Designing a minibinder against a Marinimicrobia cold-shock domain protein

The target is a protein from a Marinimicrobia bacterium that contains a cold-shock domain (CSD), and the sequence used here may be just one domain of it.

Target sequence: MNVGIVKKWDQLKGWGFISDLNDDEDYFFNISNVRKGIVIKEGMKVKFDITIGQRGDEAENIGII

The binder is a helical miniprotein of 81 residues.

Starting sequence: SKKEAERLKRWLEKYLARKPRAAKVFEDEVEEIYKFIAKTILAGGKKELLDKLYNMLIDFVELVDKFEEEERRKEKKEENQ

Co-folded model of the target and the binder:
Amino acid sequence: MNVGIVKKWDQLKGWGFISDLNDDEDYFFNISNVRKGIVIKEGMKVKFDITIGQRGDEAENIGII
Amino acid sequence: SKKEAERLKRWLEKYLARKPRAAKVFEDEVEEIYKFIAKTILAGGKKELLDKLYNMLIDFVELVDKFEEEERRKEKKEENQ
Repeated sequence: MNVGIVKKWDQLKGWGFISDLNDDEDYFFNISNVRKGIVIKEGMKVKFDITIGQRGDEAENIGII
Repeated sequence: SKKEAERLKRWLEKYLARKPRAAKVFEDEVEEIYKFIAKTILAGGKKELLDKLYNMLIDFVELVDKFEEEERRKEKKEENQ
């Protein structure tokens, strides 16, 4: 389980970036990988899992802390 | 900050390493993004340039995603013939 800060969120396109607090890497994510009922905002502290997908390393199972 | 721009550069490098065909097809777009990353680093990771860089990367991911979906559709059509 990783923890990071949402650095960029494009609500219209449904894509964003999370900066991981532990490994100092960025991960992109799609709205479809956000847990139900959560509204993403820039600056939000989130928990997530990393997967290796066709679109590169993605943040999945994104939830608030 | 420069650190954020450097992280995004590493992200892009990893992203493209897994997508060699897209990297070749969109090599002009990739070149422009790397030029903008360099500009952002030289400017010390200025917030306005970082915001623009994030938008460029999101647009690029969307572009590549559409390209790959079209390639899958073409492969399915060929299998059905």

The site lies mostly on the target's strands. It includes the aromatic residues W15, F17 and F28, the acidic stretch D24, E25 and D26, and a largely basic group formed by K7, K8, D10 and K13. A loop contributes Q54, R55 and G56, followed by D57. The binder meets this surface with helices 1 and 3.

All structures and effects on binding here are judgments from computer modelling, with nothing measured. Each round makes one or more replacements in the binder and compares the result with the running best.

Round 1. N55Q lengthens a helix 3 amide that hydrogen-bonds to target K8. Predicted affinity increases greatly, and Q55 is carried forward. The glutamine packs against K8 and hydrogen-bonds to target D10, while binder I58 gains contact with target K8 and G16. The extra methylene probably lets one side chain lie along the lysine and still reach the aspartate.

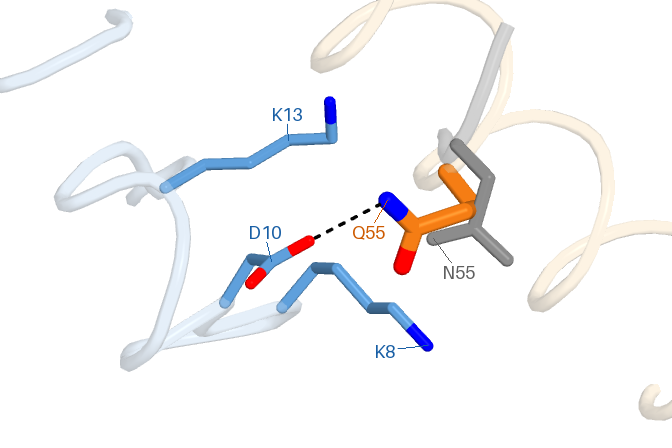
N55Q beside target K8, D10 and K13, with the old side chain gray, the new one orange and target residues blue. Only one of the repeated predictions is pictured each time, with dashes for its possible hydrogen bonds; the text goes by what most predictions agree on, which may be fewer bonds.

Round 2. R7L + W11L + K19L places leucines in helix 1 and the following loop. Binder R7 hydrogen-bonds to target S19, lies along D24 to D26 and forms salt bridges with D24 and D26. Binder W11 rests on target F17, D26 and F28, and binder K19 contacts the target's Q54 backbone and R55. The calculation strongly disfavors the variant. No reliable bound arrangement emerges, so new contacts cannot be described. Losing charges and a large ring together plausibly removes too much, but the blame cannot be divided.

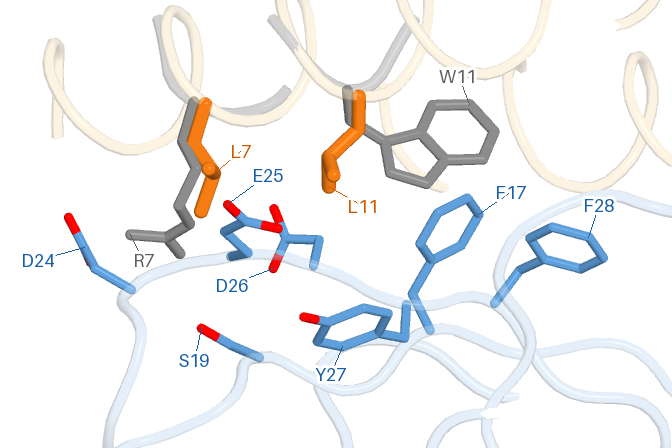
R7L + W11L overlaid on the earlier pose, near target F17, S19, D24 to D26 and F28.

Round 3. R7M alone replaces the arginine that engages target S19 and D24 to D26. Predicted binding is sharply reduced. Methionine still lies against D24 and E25, but the salt bridges and the hydrogen bond are gone. This acidic patch appears to need a charged, hydrogen-bonding tip, which a long nonpolar chain cannot supply.

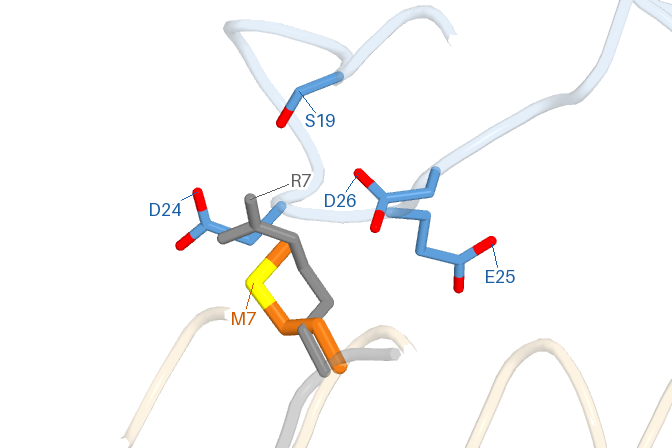
R7M with target S19, D24, E25 and D26.

Round 4. Q55S shortens the glutamine that packs on target K8 and hydrogen-bonds to D10. Predicted affinity decreases. Serine hydrogen-bonds to K8, as the original asparagine does, but misses D10. Both shorter residues fall behind glutamine, which suggests that reach matters here.

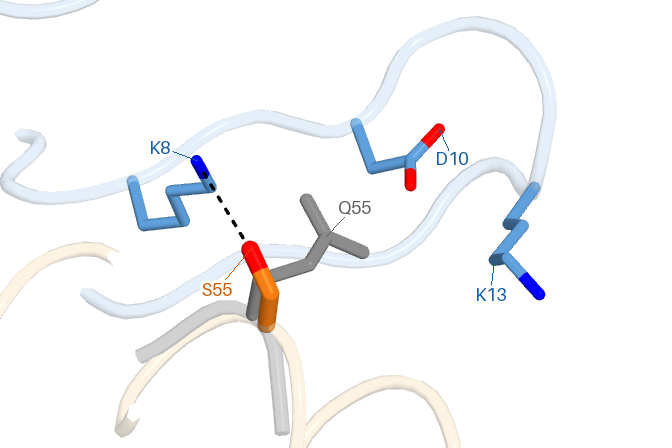
Q55S with target K8, D10 and K13.

Round 5. K19E + E62K reverses two charges. Binder K19, in the loop, contacts the target's Q54 backbone and R55, while binder E62, in helix 3, packs on target K13 and W15 and forms a salt bridge with K13. The pair is predicted to be very damaging. E19 only grazes the target loop, and K62 leaves W15 and sits against the like-charged K13. Either change could account for the loss.

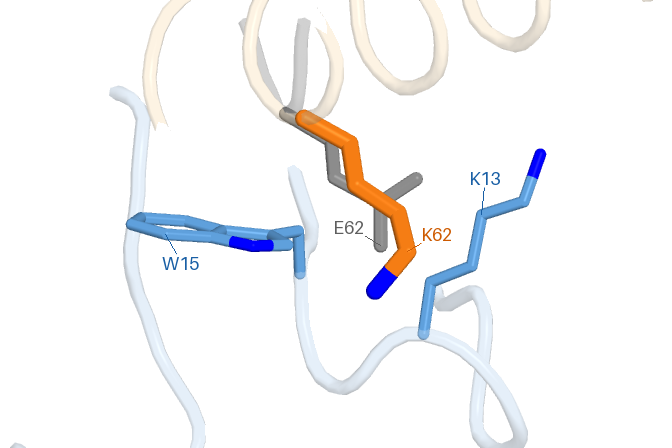
E62K with target K13 and W15.

Round 6. I58V + E62L alters helix 3, where I58 fits among target K8, D10, W15, G16 and F17, and E62 meets target K13 and W15. Predicted binding is reduced. V58 keeps only F17, and L62 touches both former neighbors without the salt bridge. The smaller valine probably leaves space unfilled, although its effect is not separated from the leucine's.

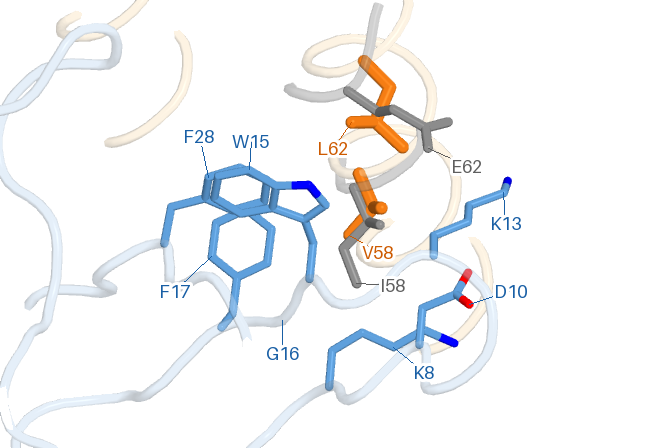
I58V + E62L with target K8, D10, K13 and W15 to F17.

Round 7. D51N + E62Y removes two acids from helix 3. Binder D51 forms a salt bridge with target K8 but lies near the like-charged E42, and binder E62 contacts target K13 and W15. The calculation favors the pair, which joins the running best. N51 hydrogen-bonds to K8, Y62 packs on K13 and W15, and binder Y54 gains a hydrogen bond to target D26. A ring may suit the tryptophan and the lysine's chain, and the amide may ease repulsion, but neither is tested alone.

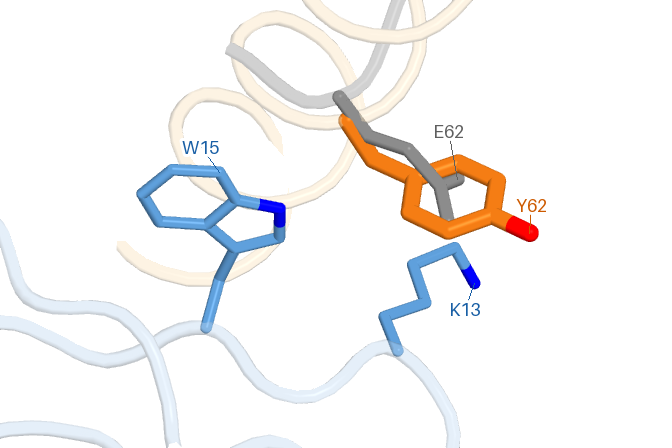
E62Y with target K13 and W15.

Round 8. R72Y replaces a residue far along helix 3 that only brushes target Q54. Predicted affinity decreases steeply. Tyrosine finds no lasting partner, and the hydrogen bond between binder Y54 and target D26 disappears. The contacts at position 72 do not explain so large an effect.

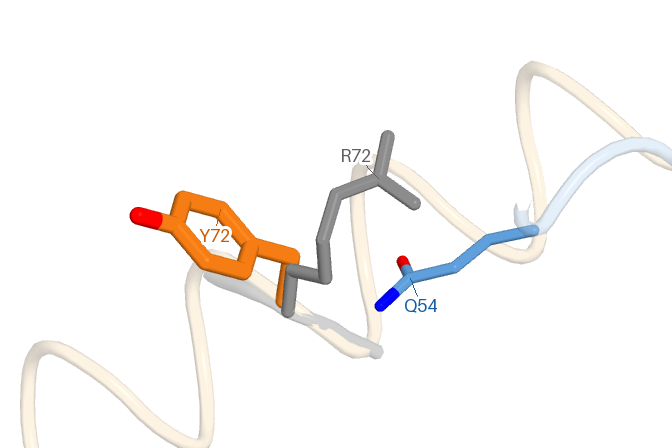
R72Y with target Q54.

Round 9. R7K + W11F + R18Q changes helix 1. Binder R7 engages target S19 and D24 to D26, W11 covers target F17, D26 and F28, and R18 packs on target G56 and forms a salt bridge with D57. The combination is disfavored by the calculation. K7 keeps the salt bridges and hydrogen bond but packs less widely, F11 loses D26, and Q18 scarcely reaches the target. Several modest losses may be adding up.

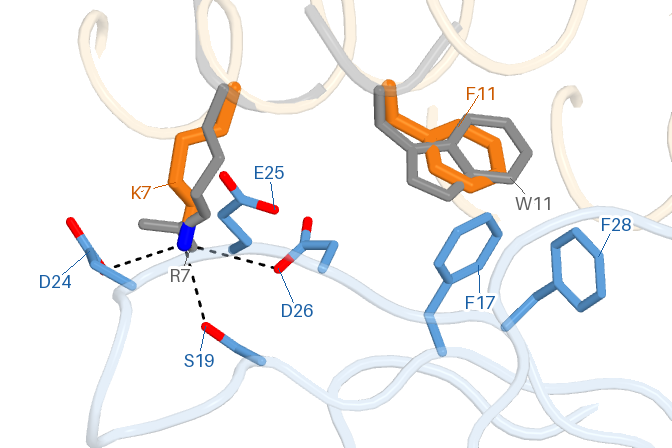
R7K + W11F with target F17, S19, D24 to D26 and F28.

Round 10. I33L + Q55N + Y62E changes a helix 2 residue with no stable target contact and restores two starting residues. Binder Q55 contacts target K8 and D10, and Y62 rests on target K13 and W15. Predicted binding is greatly reduced. L33 stays clear of the target, N55 loses D10, and E62 regains its salt bridge with K13 but does not touch W15. Round 1 makes position 55 a likely contributor, though the others may share the cost.

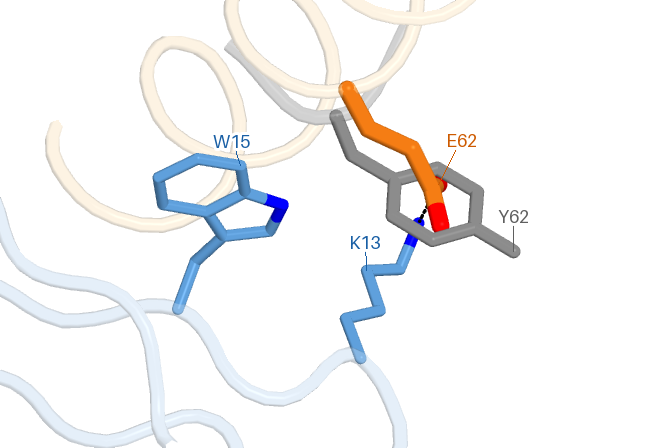
Y62E with target K13 and W15.

Round 11. V61A trims a helix 3 side chain that lies on target W15 and F28. This is predicted to be damaging. Alanine reaches F28 but no longer W15, so the likely cost is poorer coverage of the aromatic surface.

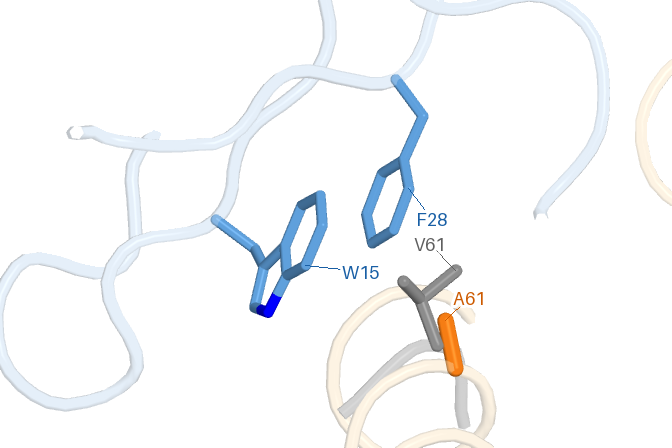
V61A with target W15 and F28.

Round 12. E4D shortens a helix 1 acid that forms a salt bridge with target K7. Predicted binding is essentially unchanged, and the running best keeps E4. Aspartate has no persistent target contact, so the bridge seems to contribute little, as is common for solvent-exposed ion pairs.

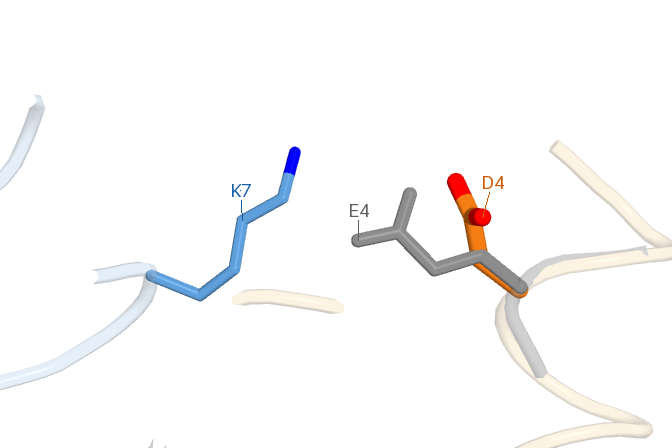
E4D with target K7.

Round 13. R72F again replaces the arginine that grazes target Q54. Predicted affinity decreases. Like tyrosine, phenylalanine makes no stable contact, and the contacts again offer little explanation. Arginine may help through its helix preference or its long-range charge.

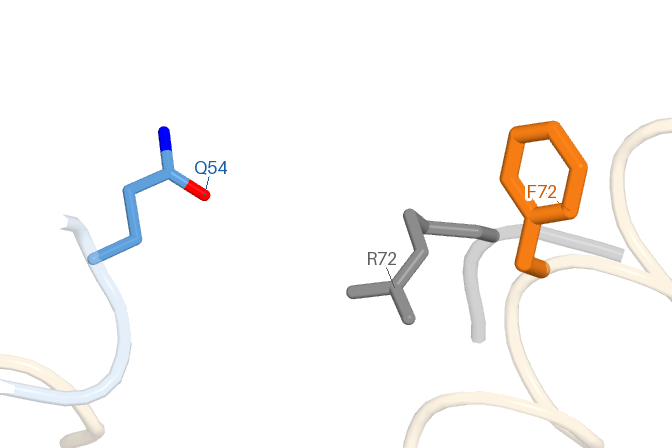
R72F with target Q54.

Round 14. K3H + N51D + V61I involves both contacting helices. Binder K3 forms a salt bridge with target D24, N51 hydrogen-bonds to target K8, and V61 packs on target W15 and F28. The set is predicted to be advantageous and becomes the running best. H3 packs against and hydrogen-bonds to D24, and D51 recovers both its bridge to K8 and its closeness to E42. I61 extends its packing to target F17 and R55. Better filling at position 61 would agree with round 11, but no single replacement can be credited.

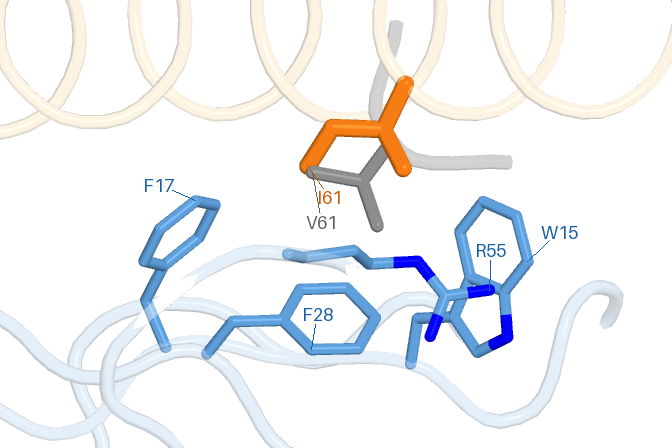
V61I with target W15, F17, F28 and R55.

Round 15. K14R + R18K exchanges basic residues in helix 1, where K14 forms a salt bridge with target E25 and R18 packs on target G56. The exchange is predicted to be tolerated, without a gain, and is not kept. R14 retains the bridge and adds a hydrogen bond to the target's D26 backbone, while K18 still touches G56. Preserved charge and similar length probably make these substitutes adequate.

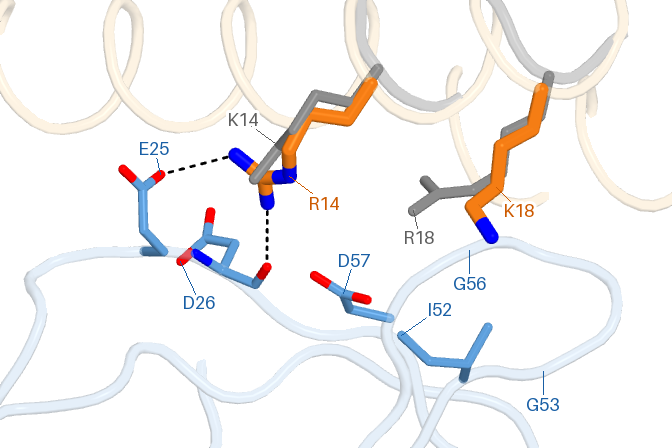
K14R + R18K with target E25, D26, G56 and D57.

Round 16. L8P replaces a helix 1 leucine that packs on target D26. The calculation strongly disfavors it. Proline makes no lasting contact, and the binder shifts on the target, losing among other contacts the salt bridge from binder R10 to target D24. Proline lacks a backbone NH and probably distorts the helix that presents R7, R10 and W11.

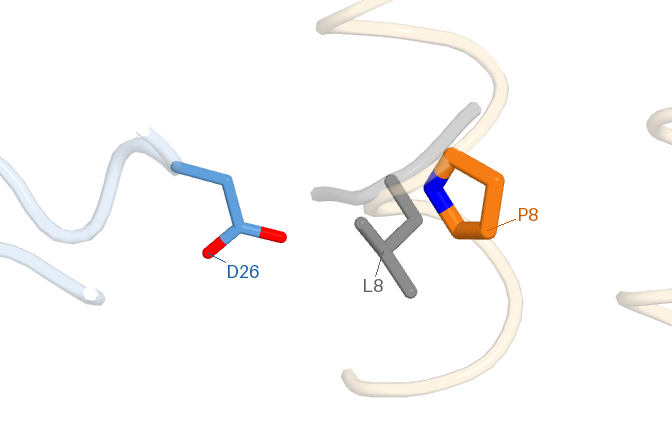
L8P with target D26.

The overall best is the design from round 14, which differs from the start by K3H + N55Q + V61I + E62Y, with position 51 back to aspartate. Its modelled interface is confident, and its predicted affinity is far higher than that of the start.

Final sequence: SKHEAERLKRWLEKYLARKPRAAKVFEDEVEEIYKFIAKTILAGGKKELLDKLYQMLIDFIYLVDKFEEEERRKEKKEENQ

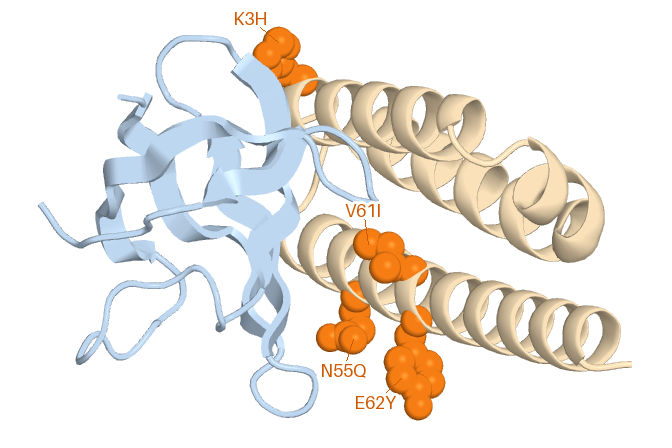
The whole final complex, with the target pale blue, the binder pale orange and side chains that differ from the start as orange spheres.

The predictions favor a binder that covers the target's aromatic center and matches the polar groups around it. Over target W15, F17 and F28, they favor substantial nonpolar side chains, supplied by binder W11, Y54, L57, I58 and I61. Alanine at 61 is too small, while the evidence for positions 11 and 58 comes only from combined replacements. Against target D24 to D26, they favor a positive, hydrogen-bonding residue at binder position 7, best represented by arginine, with R10 and K14 nearby. At target K8 and D10, glutamine at binder position 55 gives the clearest single gain. Tyrosine at 62, against target K13 and W15, belongs to a favored pair.

The calculation allows some freedom at binder position 4 and between lysine and arginine at 14 and 18. It argues against removing the charge at 7, shortening 55 or 61, reversing the charges at 19 and 62 together, placing an aromatic ring at 72, and putting proline within helix 1.